Designing a nanobody against a DUF7683 domain-containing protein

An exposed isoleucine, a hydrophobic side chain among acidic neighbours, marks this site on the DUF7683 domain-containing protein from Enterobacterales. It sits on a helix that leads into a glycine-rich loop.

Target sequence: MISYSIEIFDKCSEELIKEIKIPNYQLDLVIEIMGFDTIEKESFIKGVGGFNVTKEQAVKLESLLMVEFHSEKYIIQIAGGEI

Starting nanobody: EVKLVESGGGLVQPGGSLRLSCAASGFTFGPLLIGWYRQTPGKQRDLVADILTEDEIDYGDSVKGRFTISRDNTKNTVYLQMNSLKPEDTAVYYCAAITPSPPFTAYWGQGTQVTVSS

Structure prediction before any mutation:
Amino acid sequence: MISYSIEIFDKCSEELIKEIKIPNYQLDLVIEIMGFDTIEKESFIKGVGGFNVTKEQAVKLESLLMVEFHSEKYIIQIAGGEI
Amino acid sequence: EVKLVESGGGLVQPGGSLRLSCAASGFTFGPLLIGWYRQTPGKQRDLVADILTEDEIDYGDSVKGRFTISRDNTKNTVYLQMNSLKPEDTAVYYCAAITPSPPFTAYWGQGTQVTVSS
């Protein structure tokens, strides 16, 4: 079983500060916001690798997930992981 | 520099077989994900078969049981054995891979045409 999340890292310390879970029913829209090509989508769905989230993508993800997380202080990634 | 070079495409009759090869270079360690995707004009690329890091293999539903992906790590080459070919398999076949470490980057070959026709 794979859980999907947005991972928020502090730019200076490079430590994970926060993790926002992505419900499975929203994965298709998340994939569309990220603009993944086919092999990137396969990698993400299979929970391997991680992908940087741009400022523009973060704004769209915030709207979709109804949360606020982006900042110039953060590095934001999206990934799946086995639980 | 990562480079993927496909070969083995061509024209074949329905029911025939072809073997595609993808020569992968520029990976110090094996890719995180490598495989074959196909595209017909005007459509998105679809999964045909891929290999995850530890030999976990996945197939597209329409090719399962007819196609076999394999890897020769000594030659850094991935193969696609295509049997029982149908006209619906006609497409450009692309090799693609994700690099094994950050930044995880997708690379695509230039594609090889497979045509299944009487």
């Amino acid at each position: 079983m794979i859980s999907y999340s947005i991972e928020i890292f502090d730019k200076c310390s490079e430590e994970l500060i926060k993790e926002i879970k992505i419900p499975n029913y929203q994965l298709d829209l998340v994939i569309e916001i990220m603009g993944f090509d086919t092999i990137e989508k396969e990698s993400f769905i299979k929970g391997v690798g991680g992908f940087n989230v741009t400022k523009e993508q973060a704004v769209k993800l915030e709207s979709l997930l109804m949360v606020e997380f982006h900042s110039e202080k953060y590095i934001i990634q999206i990934a799946g992981g086995e639980i | 520099e990562v480079k993927l070079v496909e070969s083995g495409g061509g024209l074949v009759q329905p029911g025939g077989s072809l073997r595609l090869s993808c020569a992968a270079s520029g990976f110090t360690f094996g890719p995180l994900l490598i495989g074959w995707y196909r595209q017909t004009p005007g459509k998105q690329r679809d999964l045909v078969a891929d290999i995850l890091t530890e030999d976990e293999i996945d197939y597209g539903d329409s090719v399962k049981g007819r196609f076999t992906i394999s890897r020769d790590n000594t030659k850094n080459t991935v193969y696609l054995q295509m049997n029982s070919l149908k006209p619906e398999d006609t497409a450009v076949y692309y090799c693609a891979a994700i690099t094994p470490s950050p930044p995880f980057t997708a690379y695509w070959g230039q594609g090889t045409q497979v045509t299944v026709s009487s």

The structures here are computed, and each verdict rests on a predicted interface score rather than a measured affinity. Numbering is sequential along each chain, and residues belong to the nanobody unless marked as the target's.

In the starting model, that isoleucine, target I39, is surrounded by L33 of CDR1, A96 and I98 of CDR3, and framework Y37 and W108. D50 and D58 of CDR2 form salt bridges with target K46. Each design is made from, and compared with, the best so far, called the parent sequence, which changes only when a design surpasses it.

Problem 1. What does I98R+F104T, in CDR3, do?

Solution. It is predicted to impair binding severely. I98 lies against target I39, E40 and S43, and F104 covers target G49 and G50. The variant cannot be placed reliably, perhaps because polar side chains replace two hydrophobic contacts at once.

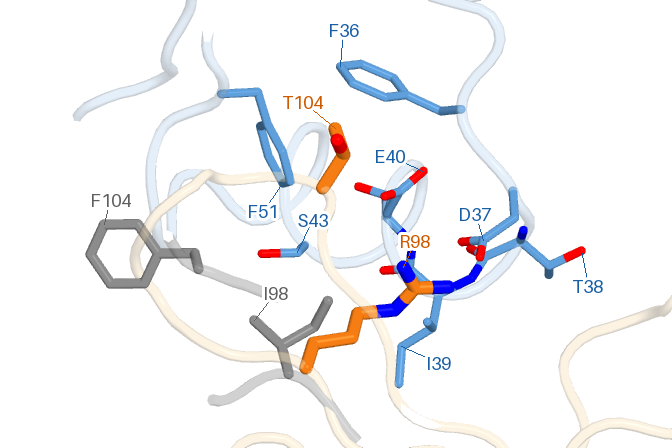
I98R+F104T on the parent's pose, with old side chains gray, new ones orange and target residues, including I39, E40 and F51, blue. These views use one predicted model apiece and draw its polar contacts as dashes; the description keeps to bonds found in a majority of the models.

Problem 2. How does A97I+I98Q fare?

Solution. It is far inferior by the score. In CDR3, A97 only grazes target I39, while I98 rests against it. No dependable complex emerges; added bulk at 97 or a polar amide at 98 could be responsible.

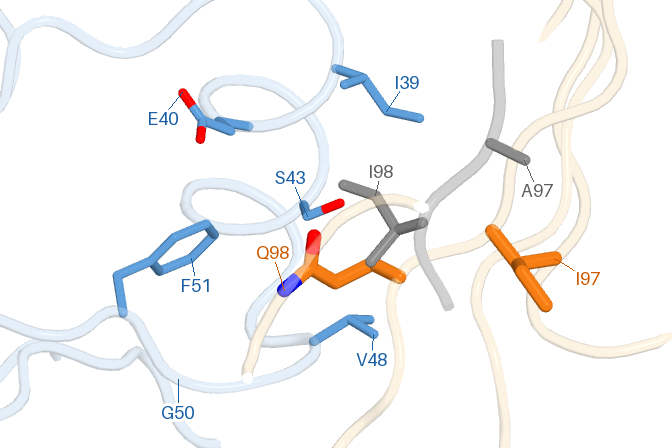
A97I+I98Q near target I39, E40 and S43.

Problem 3. What follows from D50H+A106L?

Solution. The pair is predicted to be very harmful. Histidine removes the negative charge that pairs with target K46, and leucine enlarges a small CDR3 residue lying against target E40. Either might explain why the binding mode becomes uncertain.

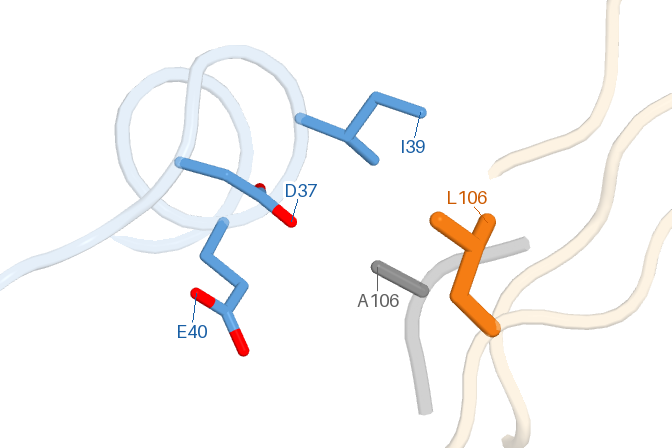
A106L beside target D37, I39 and E40.

Problem 4. How does L33I+L52S+A96L+I98L compare?

Solution. By the score, it is much inferior. Three mutations reshape the surface around target I39, and serine shortens the CDR2 side chain that meets target V48. The model finds no convincing fit, suggesting that shape may matter as well as hydrophobicity.

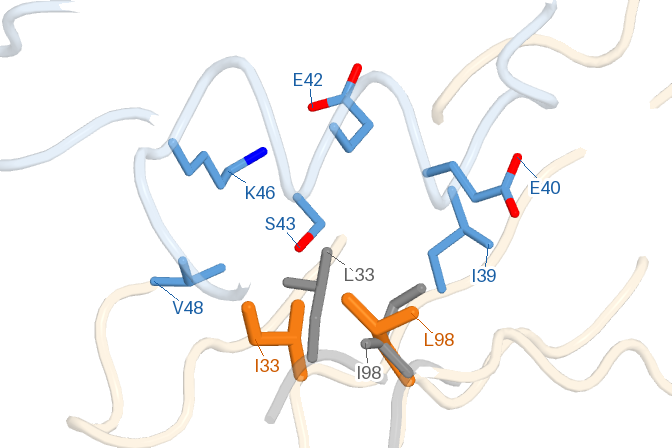
L33I+I98L on the parent's pose, near target I39, E42 and S43.

Problem 5. What is the effect of A96E+F104N?

Solution. It is predicted to impair binding greatly. Glutamate puts a charge where A96 touches hydrophobic target I39, and asparagine removes the ring over target G49 and G50. Both are plausible costs, though the new contacts cannot be established.

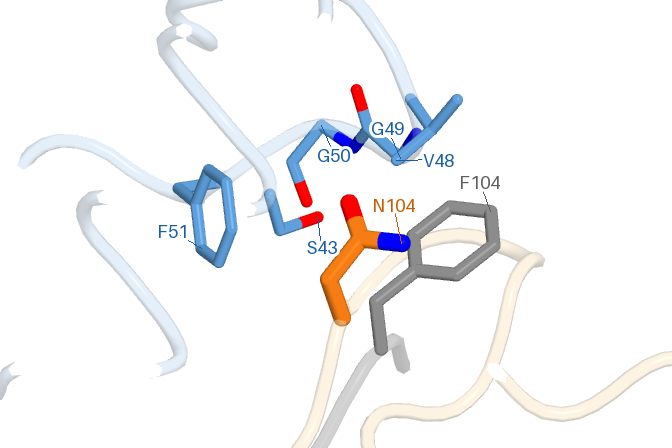
F104N on the parent's pose, near target G49, G50 and F51.

Problem 6. What happens with P102R+F104M in CDR3?

Solution. This design is superior by the score and becomes the parent sequence. P102 has no steady partner, whereas R102 forms a salt bridge with target E7 and lies along target G49 and G50. Flexible M104 meets target E40 and F51, and its backbone hydrogen-bonds to that of target G50. The nanobody shifts, moving L33 from target E42 and S43 to target K46 and V48, and bringing E56 near the like-charged target E82. The new CDR3 contacts probably account for the gain, but neither mutation is tested alone.

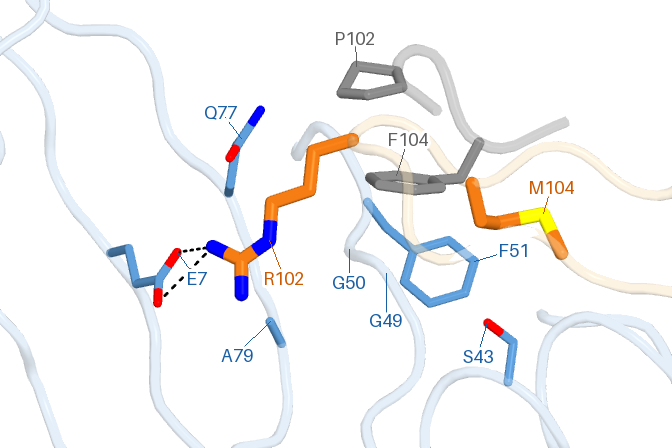
P102R+F104M with target E7, G49, G50 and F51.

Problem 7. Where does L33H+S101G rank?

Solution. It is far inferior by the score. L33 contacts target K46 and V48, and S101 shares a backbone hydrogen bond with target G50. The variant's position is unresolved; histidine may suit the nonpolar contact poorly, or glycine may loosen CDR3.

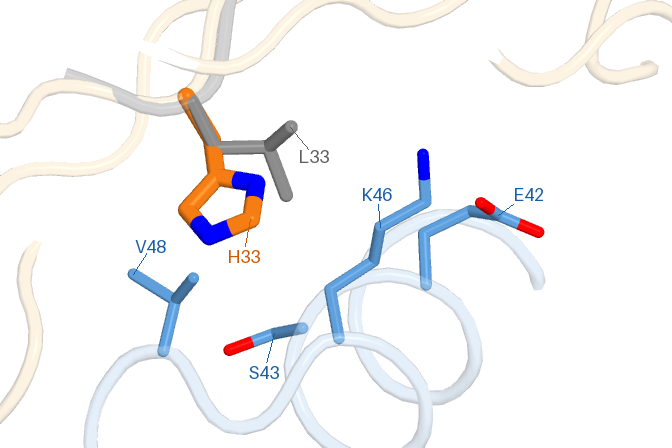
L33H on the parent's pose, near target K46 and V48.

Problem 8. What does D50R+D58E+R102I+A106P do?

Solution. The combination is predicted to be very harmful. D50R reverses the charge facing target K46, D58E lengthens the neighbouring acid, and R102I removes the partner of target E7. Proline also constrains the backbone beside target I39. No reliable complex results, plausibly through lost charge pairing.

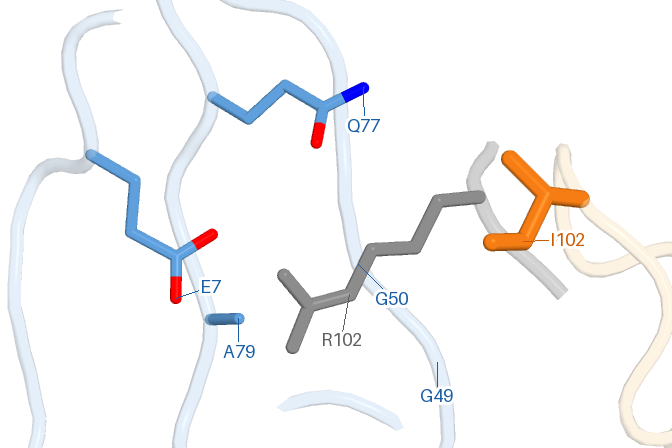
R102I on the parent's pose, near target E7, G49 and G50.

Problem 9. How does E56Y+I98V+R102N+M104S fare?

Solution. It is predicted to impair binding sharply. Tyrosine removes the like charge near target E82, but the other mutations shorten side chains reaching target I39 (from 98), E7 (from 102) and F51 (from 104). Without a trustworthy structure, their effects cannot be separated.

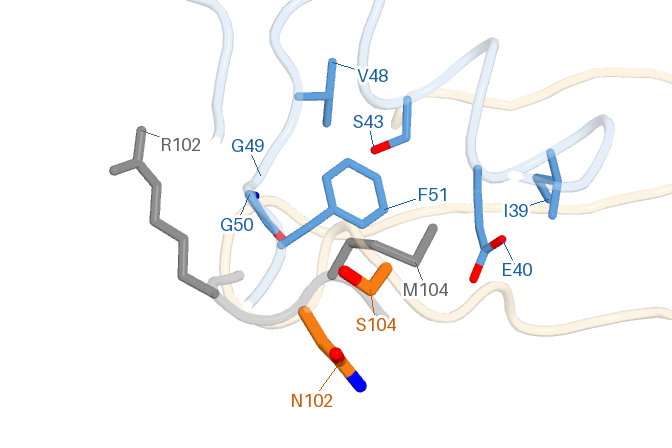
R102N+M104S on the parent's pose, near target G49, G50 and F51.

Problem 10. What comes of L33M+M104S+A106S?

Solution. The design is much inferior by the score. It alters the leucine against target K46 and V48, the methionine against target E40 and F51, and the alanine against target I39. The resulting arrangement is too uncertain to show which matters.

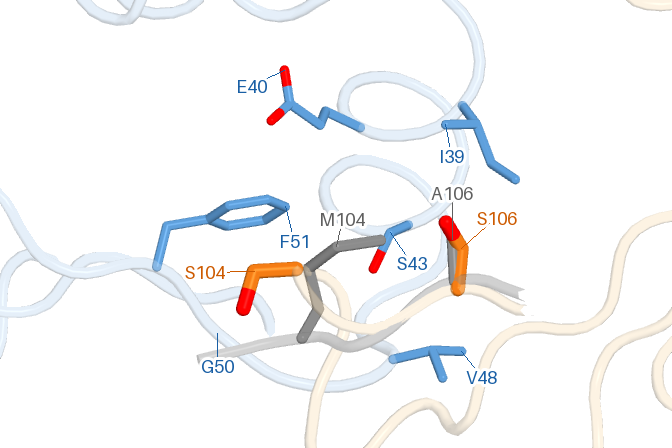
M104S+A106S on the parent's pose, near target I39, E40 and F51.

Problem 11. What is the effect of L33H+A96M+T99W+P100W?

Solution. These mutations are predicted to be severely harmful. A96 only brushes target I39, and T99 and P100 skim target V48. Much larger side chains may crowd CDR3, while histidine again replaces a contacting leucine. No clear binding mode remains.

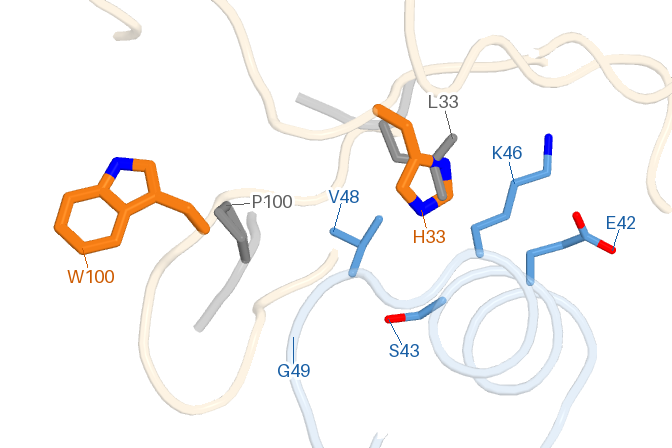
L33H+P100W on the parent's pose, near target K46, V48 and G49.

Problem 12. How does E56Y+P100Y compare?

Solution. It is inferior by the score. In CDR2, Y56 trades the like-charge approach to target E82 for contact with target K46, while Y100 rests on target V48 more fully than proline does. D58, however, loses its contact with target K46, which may offset these apparent gains.

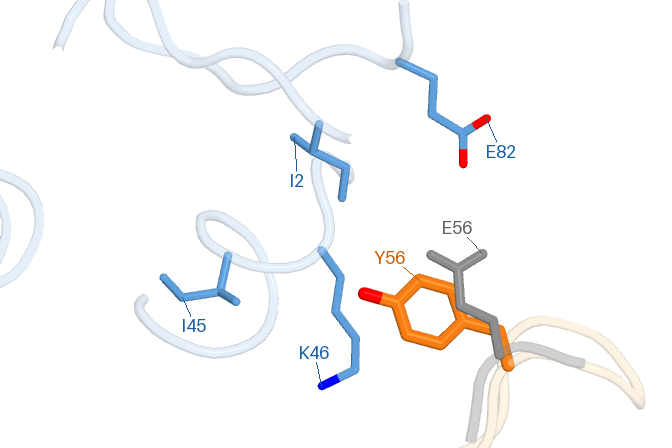
E56Y beside target K46 and E82.

Problem 13. What happens with G30L+L32Q+M104S?

Solution. It is predicted to improve binding, and all three mutations enter the parent sequence. In CDR1, position 30 still has no steady contact, but Q32 gains a hydrogen bond to the backbone of target G49. S104 gives up target E40, keeps target F51 and the backbone pairing with target G50, and adds a side-chain hydrogen bond to that glycine. Glycines leave their backbone accessible, which may suit these polar groups. L33 also returns to target E42 and S43, and A96 closes on target I39. M104S appears in designs 9 and 10 too, so its companions seem to matter.

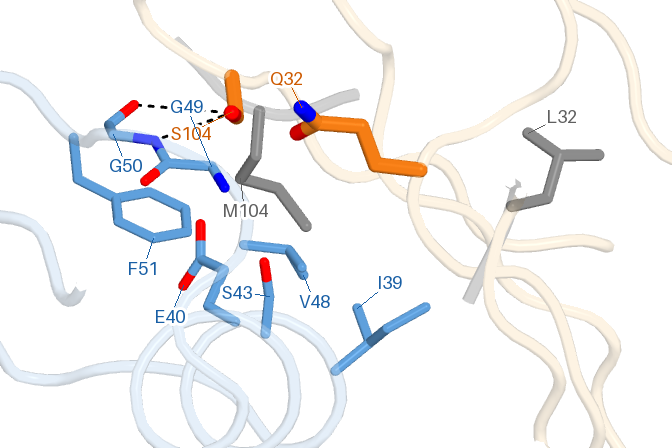
L32Q+M104S with target G49, G50 and F51.

Problem 14. What does A96Y+A97V+I98N do?

Solution. It is predicted to be highly harmful. All three CDR3 positions lie by target I39, although A97 hardly reaches it. A large ring at 96 may not fit, and asparagine offers less nonpolar surface at 98, but the variant cannot be located with confidence.

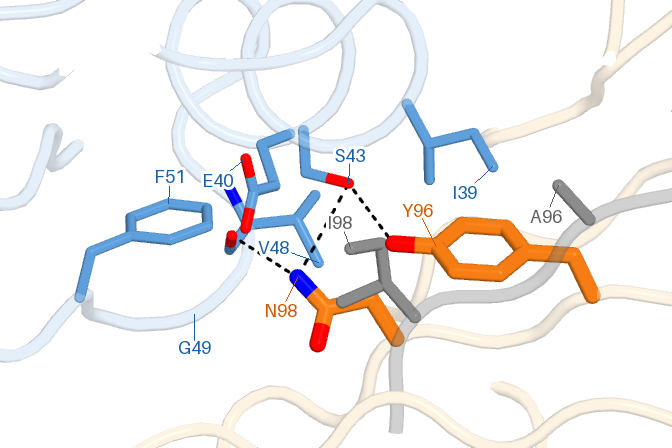
A96Y+I98N near target I39, E40 and S43.

Problem 15. Where does P103S+A106S rank?

Solution. By the score, it is far inferior. P103 lies against target N52, and A106 against target E40. The serine variant has no well-defined placement, possibly because the rigid proline helps shape CDR3.

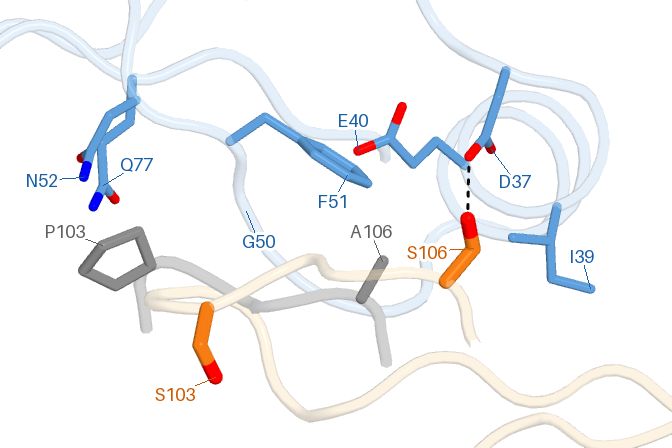
P103S+A106S near target D37, E40 and N52.

Problem 16. What follows from E56K+A106S?

Solution. The pair is predicted to be harmless, ranking about level, and is not carried forward. S106 keeps alanine's contact with target E40 and adds hydrogen bonds to target D37 and E40. Position 56, previously free, just brushes target E82. Extra hydrogen bonds evidently do not guarantee a gain.

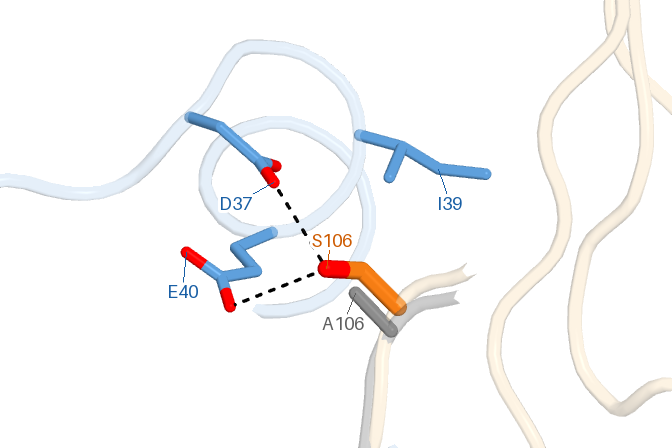
A106S beside target D37, I39 and E40.

Problem 17. How does D55G+P100G+S101R+A106S fare?

Solution. It is predicted to be helpful and becomes the parent sequence. Positions 55, 100 and 101 start without steady contacts. G55 in CDR2 still has none, but G100 grazes target G49 and R101 lies against it. S106 again hydrogen-bonds to target D37 and E40. R102 moves onto target F9, leaving target G50 and the salt bridge with target E7. Given design 16, the gain may involve the rearranged CDR3 tip, though no mutation is isolated.

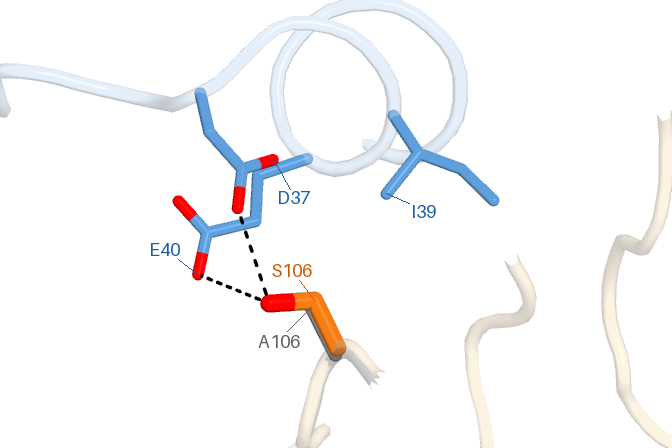
A106S with target D37, I39 and E40.

Problem 18. What is the effect of A97W+R101Q+R102M?

Solution. It is predicted to impair binding greatly. The arginines lying on target G49 and F9 are both replaced, and tryptophan supplants a small residue near target I39. The complex becomes uncertain, perhaps through crowding or the loss of positive charge near an acidic target.

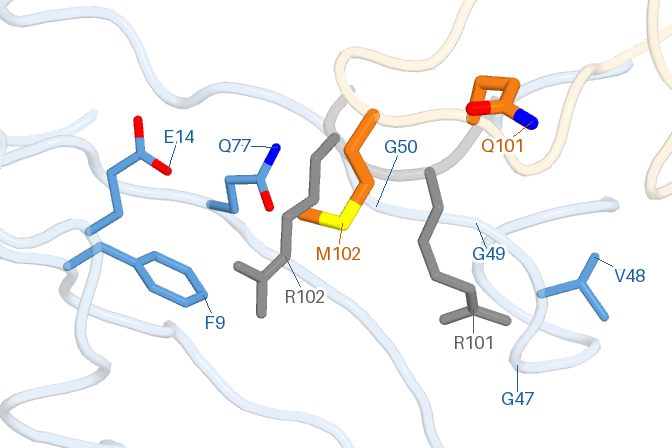
R101Q+R102M on the parent's pose, near target F9, E14 and G49.

Problem 19. How does R101N+S104F compare?

Solution. It is far inferior by the score. N101 loses contact with target G49. F104 touches target V48, G49 and F51 and keeps the backbone pairing with target G50, but lacks serine's additional hydrogen bond. R102 leaves target F9 for target E7, G50 and Q77. The losses may outweigh the gains, but the contacts do not explain so large a drop.

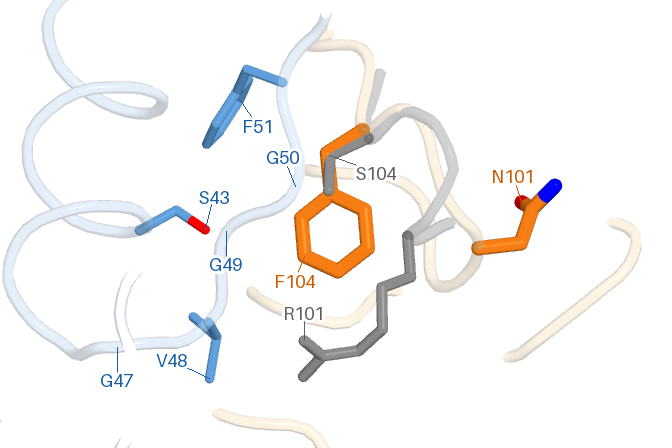
R101N+S104F near target V48, G49, G50 and F51.

Design 17 is the best overall, far superior to the start by the score and with a confidently predicted interface. It carries G30L+L32Q+D55G+P100G+S101R+P102R+F104S+A106S.

Final nanobody: EVKLVESGGGLVQPGGSLRLSCAASGFTFLPQLIGWYRQTPGKQRDLVADILTEGEIDYGDSVKGRFTISRDNTKNTVYLQMNSLKPEDTAVYYCAAITGRRPSTSYWGQGTQVTVSS

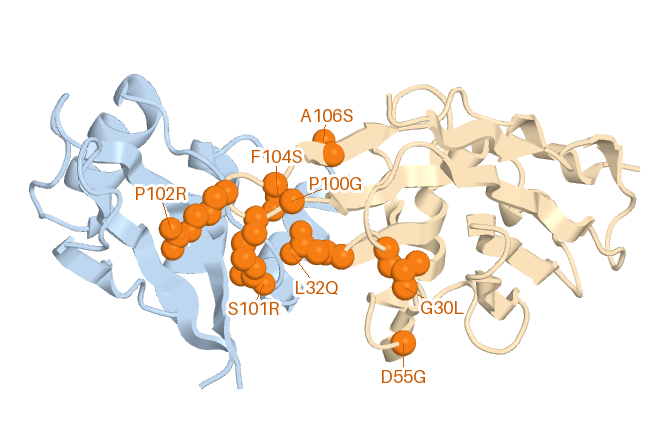
The whole final complex, with the target pale blue, the nanobody pale orange and side chains that differ from the start as orange spheres.

The predictions favor a close hydrophobic fit around target I39, made by L33, small A96, I98 and framework Y37 and W108. They also favor keeping acidic D50 and D58 opposite target K46, while S106 can offer a hydroxyl to target D37 and E40.

Along the target's glycine-rich loop and nearby strands, the favored CDR3 has long, basic R101 and R102 against target G49 and F9, rigid P103 against target N52, and small, polar S104 bonded to the backbone of target G50.

Because every design changes several residues, the warnings are inferences. The predictions argue against replacing L33 or I98, enlarging A96 or A97, removing the acid at 50, or giving up R102 or P103.